# Editing a nanobody against a DUF971 protein

An arginine on a helix of the target, a DUF971 domain-containing protein from Paraburkholderia, distinguished the site: five residues of the starting nanobody converged on it.

Target sequence: MNSPRHIEVDQRARTLTLHWPDGATQRIAHRLLRQICPCSECKRHRLEGAEPVVPDDIAVLEIHPAGYGAQLRFSDGHERGIFPWAFLERLQAGDGHIDVRGEPKQ

Starting nanobody: QVQLQESGGGLVQAGGSLRLSCAVSGIIFSDYYLYWYRQAPGKQRELVAIIIPGGSPNYADSAKGRFTISRDNTKNTVYLQMDNLKPEDTAVYYCNAYDGEDDYWGQGTQVTVSS

The two are predicted to dock like this:
Amino acid sequence: MNSPRHIEVDQRARTLTLHWPDGATQRIAHRLLRQICPCSECKRHRLEGAEPVVPDDIAVLEIHPAGYGAQLRFSDGHERGIFPWAFLERLQAGDGHIDVRGEPKQ
Amino acid sequence: QVQLQESGGGLVQAGGSLRLSCAVSGIIFSDYYLYWYRQAPGKQRELVAIIIPGGSPNYADSAKGRFTISRDNTKNTVYLQMDNLKPEDTAVYYCNAYDGEDDYWGQGTQVTVSS
């Protein structure tokens, strides 16, 4: 299992920065993490046709490593999500990060 | 048996457009996160776009504003519309389906953007 050497939470910029052992640096928006949360509750809501309403100012308040991943607690009170390191690593996008708004053609 | 089949790649001039398709069989398509990755020669594979089971798209900075991911659950197909293509977009593009446990890859489709 590849896991980050270091994780930075920037609540002002609302980014999570993961530093991987191979030297790669990955930045992920807090809003994206809340939007894609892999917990069973969030999956159920999406399958029922109800995308989560994620506040624009959502922030990661706490990060708790949990073996194969990290539990994240969000400012909306959601804390059920354990994000496996493999799940997070799949979000690597070169030197950038994935825009939580997902607006094409800006 | 799970199969992912990409199509729509090819040669295009800079500024042009291509639409990639990925037809998926052997899974409950609507349950999966769907990804487009790309890999240029000598570079690591990188995420381009993701569309979650609920259908919200998200894009890497390099694709934002130019690429559009979409899914059609009735056809079990995910698409990547690529507009305003640049030579640096030249790569093999892969679709991927992932549900948090199982991970399936297509064989890839070549996109070549000439100046």

Residues are numbered sequentially along each chain, not by an antibody scheme. All structures were computer models, and all effects on binding were predicted from them rather than measured.

Around this arginine, target Arg90, binder Tyr35 and Tyr98 supplied packing, Tyr37 and Asn96 hydrogen bonds, and Asp103 a salt bridge. The binder's CDR2 loop lay along target Gln35, Ile36 and Arg46. Each mutant was made from, and compared with, the best design so far, the incumbent.

## I52E/Y59V

The predicted affinity conferred by I52E/Y59V trailed that of the starting design. Binder Ile52 had rested against target Gln35 and Ile36, while Tyr59 paired its backbone with target Asp99. The mutant could not be placed reliably. A charge beside target Ile36 may have been costly, but the edits were not separated.

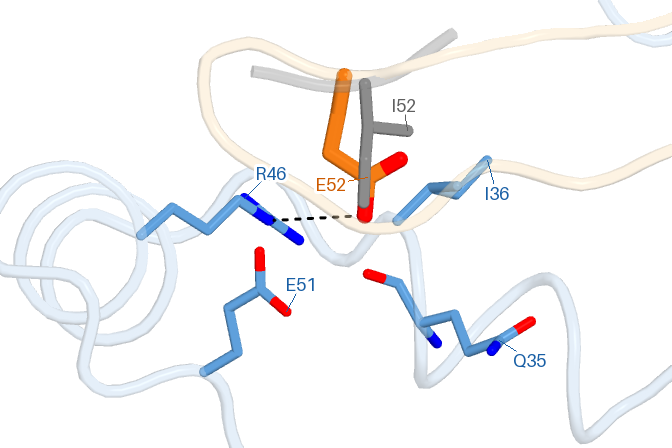
I52E near target Gln35, Ile36, Arg46 and Glu51, with the old side chain gray, the new one orange and target residues blue. Dashes in these pictures mark polar contacts in a single prediction; some don't hold up in repeat predictions, and the text doesn't count them.

## D31S/D103S

Mutant D31S/D103S was computed to be affinity-lowering. Binder Asp31 had only grazed target Leu47, whereas Asp103 had paired with the charge of target Arg90. No dependable model emerged to show what either serine did.

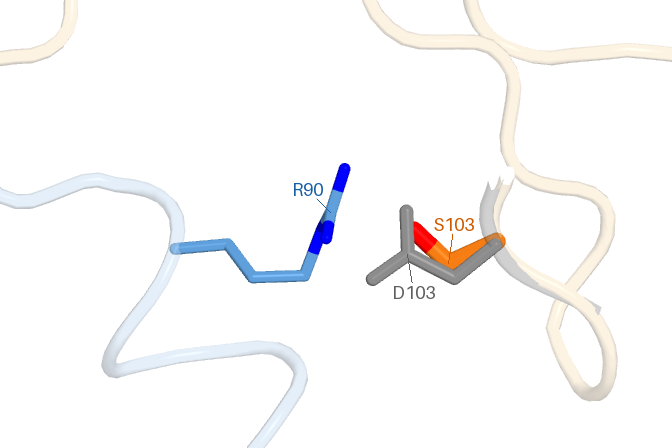
D103S beside target Arg90, overlaid on the earlier design's pose.

## D31K/D103S

With D31K/D103S, recognition of the target was predicted to continue essentially unaltered, and the incumbent stayed. Binder Lys31 found no steady partner, but Ser103 hydrogen-bonded to target Arg90. The salt bridge thus seemed replaceable here, and its loss alone did not explain the preceding mutant.

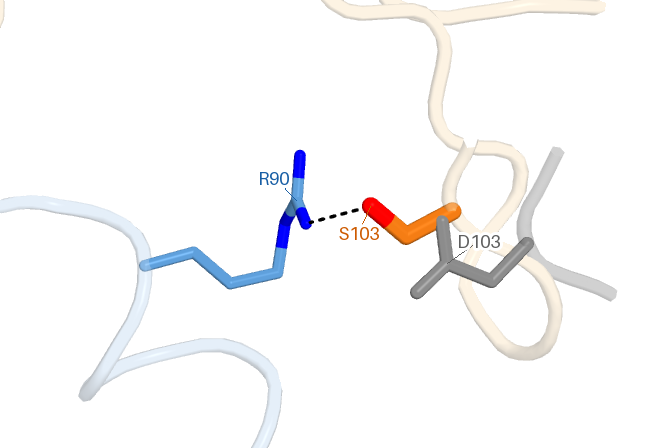
D103S beside target Arg90.

## Y35D

The modelled affinity conferred by Y35D fell below the incumbent's. Binder Tyr35 had lain against target Arg90, and the mutant's placement was uncertain. A short carboxylate, despite its complementary charge, apparently could not replace the ring's broad surface.

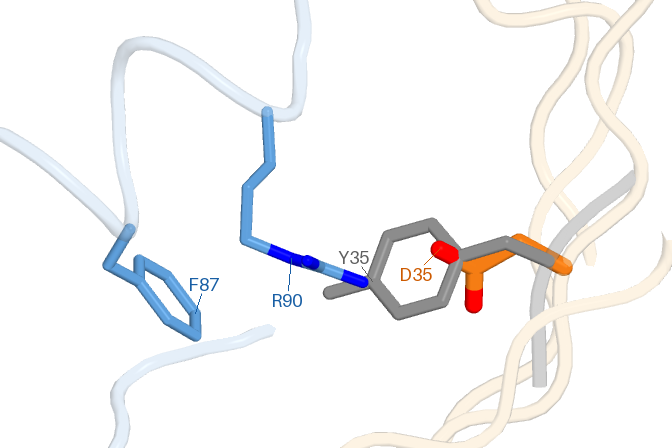
Y35D near target Phe87 and Arg90, overlaid on the earlier design's pose.

## G54N/D103T

Mutant G54N/D103T was predicted to lower affinity. Binder Gly54 had brushed target Arg46 and Glu51, and Asp103 had bridged to target Arg90. Without a trustworthy structure, lost loop flexibility and lost charge both remained possible causes.

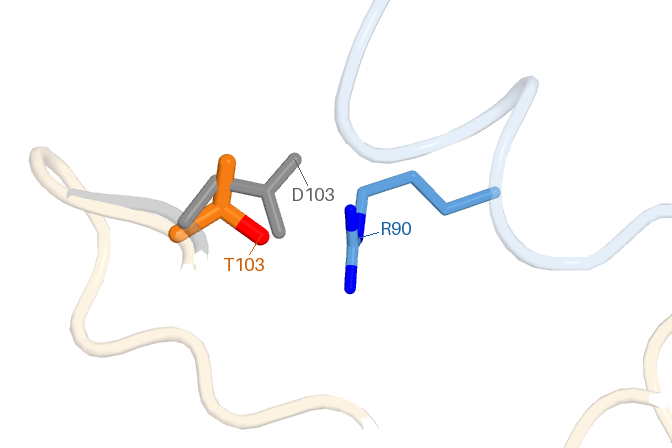
D103T beside target Arg90, overlaid on the earlier design's pose.

## Y98W/D99G

With Y98W/D99G, predicted recognition remained about the same, and neither edit was kept. Binder Trp98 covered target Phe87 and Arg90 as tyrosine had, suggesting that either large ring suited this surface. Binder Gly99 gave up only a marginal contact with target Lys43.

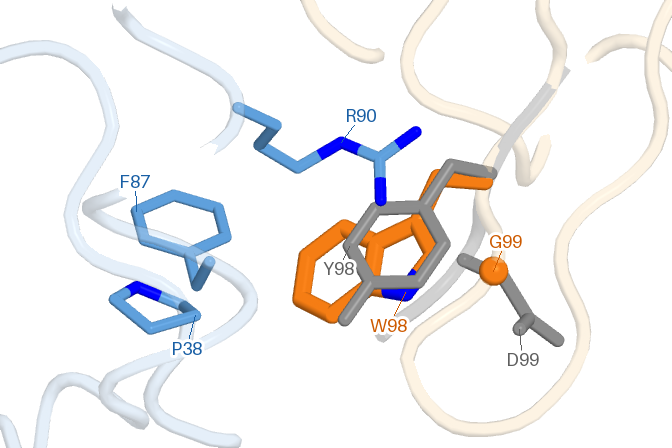
Y98W/D99G near target Pro38, Phe87 and Arg90.

## G54M/S56M

The computed affinity of G54M/S56M trailed the incumbent's. Binder Ser56 had hydrogen-bonded to target Gln35 and Glu51, with Gly54 at the interface's margin. Two long, nonpolar side chains may have fitted this polar patch poorly, although no reliable structure confirmed it.

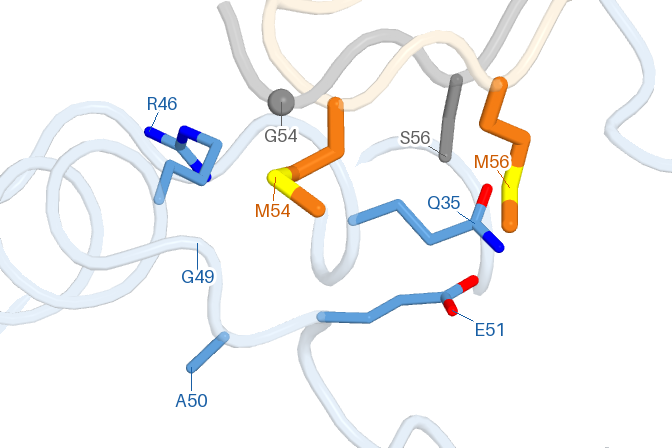
G54M/S56M near target Gln35, Arg46 and Glu51.

## P53D/P57A

Mutant P53D/P57A was predicted to be strongly affinity-enhancing and became the incumbent. Binder Pro53 had simply leaned on target Arg46; Asp53 kept that contact and formed salt bridges with both target Lys43 and Arg46. Binder Ala57, like the proline before it, scarcely reached the target. The pose also shifted, adding a hydrogen bond from binder Tyr35 to target Arg90 and bringing binder Glu46 and Ile52 against target Ala93 and Arg46, respectively. Charge pairing was a plausible cause, but this mutant alone could not apportion credit.

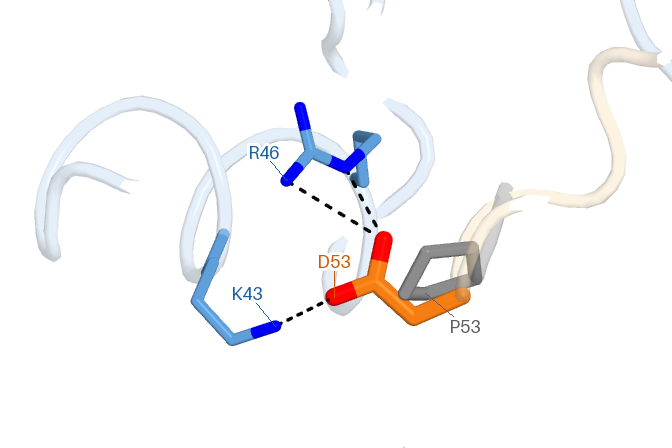
P53D beside target Lys43 and Arg46.

## N96D/Y98H

With N96D/Y98H, recognition was expected to deteriorate. Binder Asp96 turned a hydrogen bond with target Arg90 into a salt bridge, and His98 still met target Phe87 and Arg90. These contacts did not explain the decline.

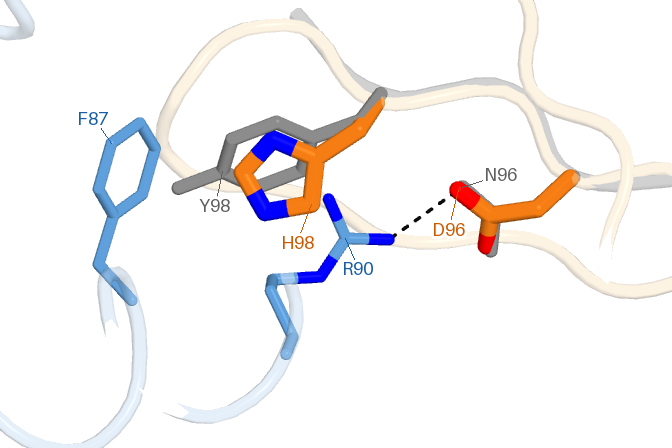
N96D/Y98H near target Phe87 and Arg90, with the old binder overlaid on the new pose.

## I52G/N58F

The predicted affinity conferred by I52G/N58F fell short of the incumbent's. Binder Phe58 kept asparagine's contacts with target Leu32 and Val100 and added target Gln35 and Ile98, but Gly52 lost isoleucine's packing against target Ile36 and Arg46. Binder Tyr35 also parted from target Arg90, and Asp53 from target Lys43. Removing the isoleucine may have loosened the surrounding interface.

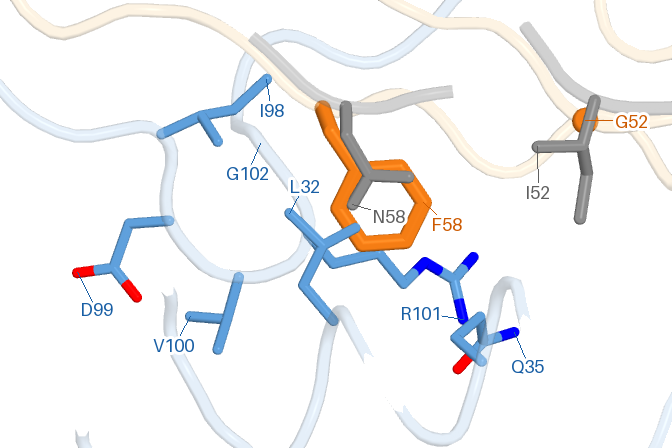
I52G/N58F with target residues including Leu32, Gln35, Ile98 and Val100.

## D53P

Mutant D53P was computed to be strongly affinity-lowering. It removed the carboxylate that bridged target Lys43 and Arg46, and no convincing complex resulted. Because binder Ala57 remained, this reversion isolated Asp53 as a major contributor to the earlier gain.

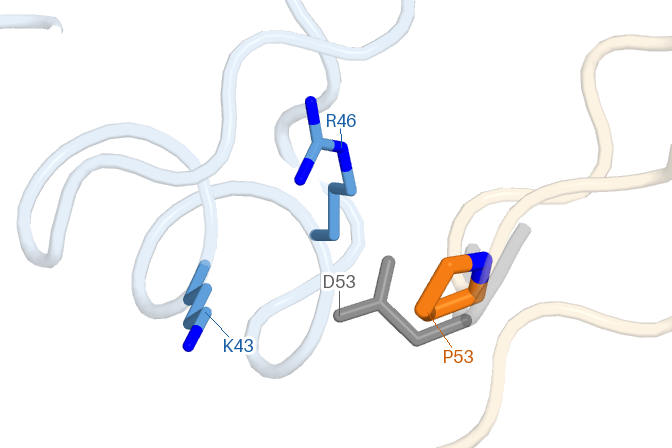
D53P beside target Lys43 and Arg46.

## S30K/N58F

With S30K/N58F, recognition was predicted to improve, and both edits were carried forward. Binder Phe58 settled against target Leu32, Gln35 and Ile36, a largely nonpolar patch suited to a ring, although Tyr35 lost its hydrogen bond to target Arg90. Binder Lys30 just reached target Leu47, where serine had made no steady contact. The contacts pointed toward phenylalanine, now accompanied by binder Ile52, but it was never tested alone.

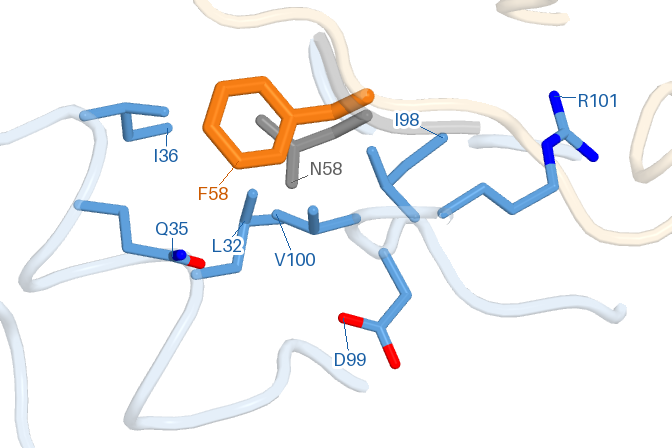
N58F with target residues including Leu32, Gln35, Ile36 and Val100.

## I28T/D53P

The modelled affinity of I28T/D53P lay far below the incumbent's. Binder position 28 had no steady partner before or after, while Pro53 replaced two salt bridges with glancing contacts on target Arg46 and Leu47, echoing the single reversion.

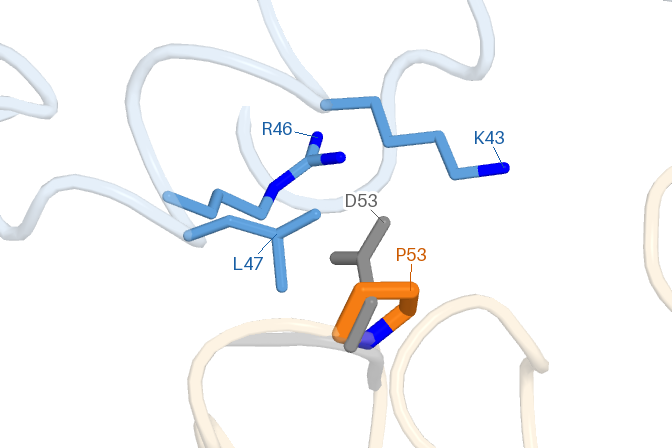
D53P near target Lys43, Arg46 and Leu47.

## D53P/F58L

Mutant D53P/F58L was predicted to lower affinity sharply. It removed both the acid facing target Lys43 and Arg46 and the ring over target Leu32, Gln35 and Ile36, leaving the binding mode unresolved. Since D53P alone had caused a large loss, leucine could not be judged.

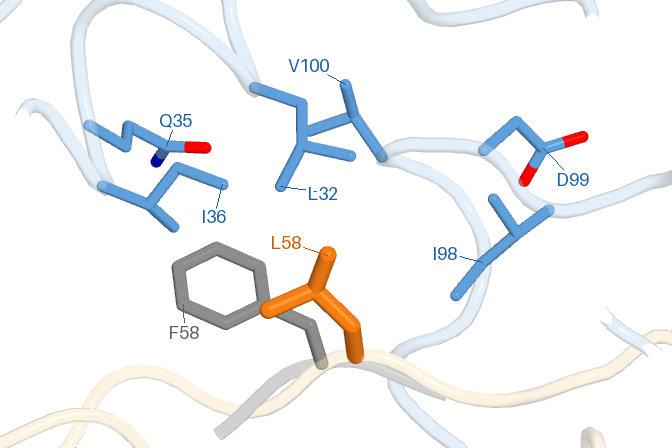
F58L with target residues including Leu32, Gln35 and Ile36.

## G100L

With G100L, recognition was expected to improve, and this mutant became the incumbent. Binder Gly100, in CDR3, had made no steady contact, whereas Leu100 reached target Pro38, Pro84 and Phe87. The gain belonged to this one edit and probably came from burying those nonpolar rings.

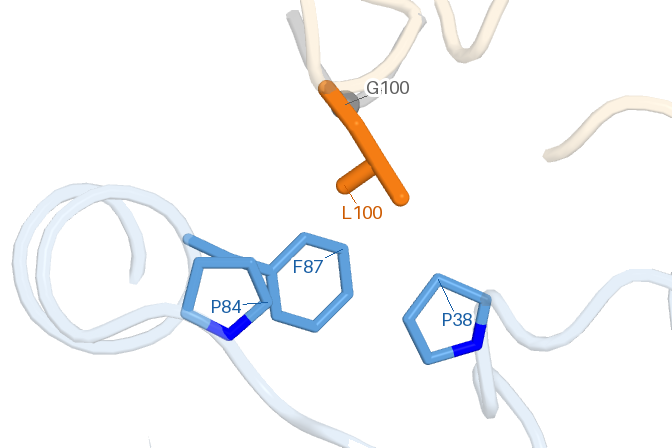
G100L near target Pro38, Pro84 and Phe87.

## I28T/D53P with Leu100 present

The predicted affinity conferred by I28T/D53P again trailed far behind the incumbent's. Binder Thr28 found no partner, and Pro53 only skimmed the basic pair that aspartate had bridged. Binder Ser56 gained a hydrogen bond to target Glu51, but Tyr33 lost its packing on target Ile36 and its hydrogen bonds to target Cys37 and Arg46. Binder Leu100 evidently could not compensate.

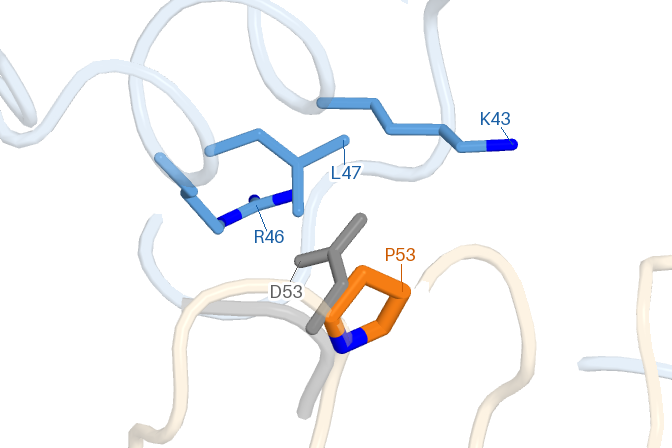
D53P near target Lys43, Arg46 and Leu47.

## Y35P/A57G

Mutant Y35P/A57G was computed to be strongly affinity-lowering. Binder Pro35 lost tyrosine's packing against target Arg90, while Gly57 gained only faint contact with target Val100 and Arg101. Among other rearrangements, binder Asp31 and Asp53 lost their bonds to target Lys43. Proline may have distorted the binder's backbone, though the glycine could also have contributed.

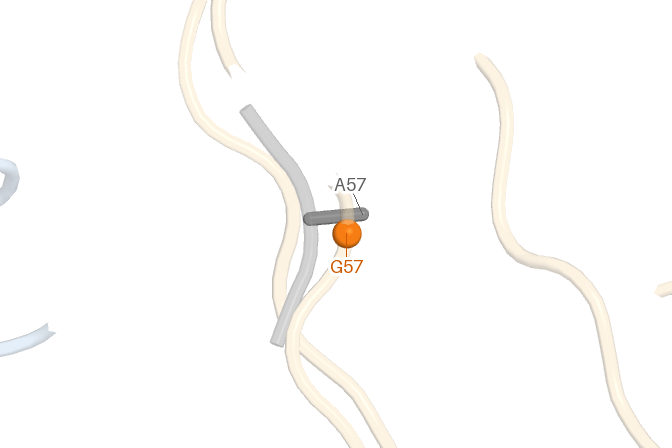
A57G, with the old binder overlaid on the new pose and no target residue close enough to draw.

## The resulting design

The best design combined S30K/P53D/P57A/N58F/G100L. Its interface was modelled with confidence, and its predicted binding far exceeded that of the start.

Final sequence: QVQLQESGGGLVQAGGSLRLSCAVSGIIFKDYYLYWYRQAPGKQRELVAIIIDGGSAFYADSAKGRFTISRDNTKNTVYLQMDNLKPEDTAVYYCNAYDLEDDYWGQGTQVTVSS

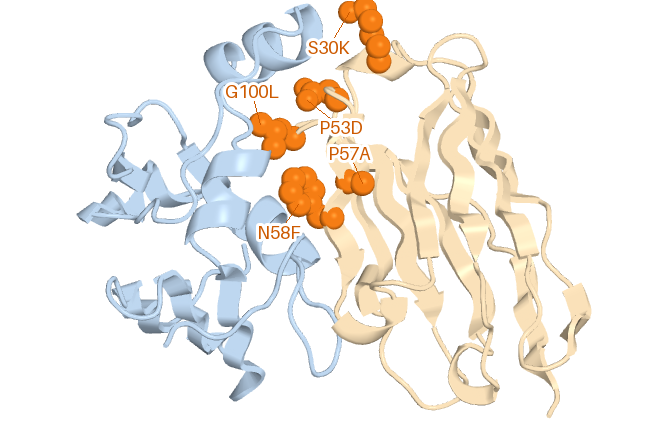
The whole final complex, with the target pale blue, the binder pale orange and the side chains that differ from the start as orange spheres.

The predictions most clearly favored an aspartate at binder position 53, facing target Lys43 and Arg46. They also favored nonpolar bulk on two patches: binder Leu100 against target Pro38, Pro84 and Phe87, and, less certainly, binder Ile52 and Phe58 around target Ile36. Target Arg90 was best served by large aromatic rings at binder positions 35 and 98 and polar partners at 96 and 103. Binder Tyr33 anchored CDR1 on target Ile36 and Phe87, while binder Leu47, Tyr59 and Asp61 paired backbones with target Gln92, Asp99 and His97, respectively.

The predictions disfavored proline at binder position 53, the loss of binder Tyr35, and mutants that added acids around target Arg90. Glutamate or glycine at binder position 52 and methionines at 54 and 56 also fared poorly, although these appeared only in paired edits.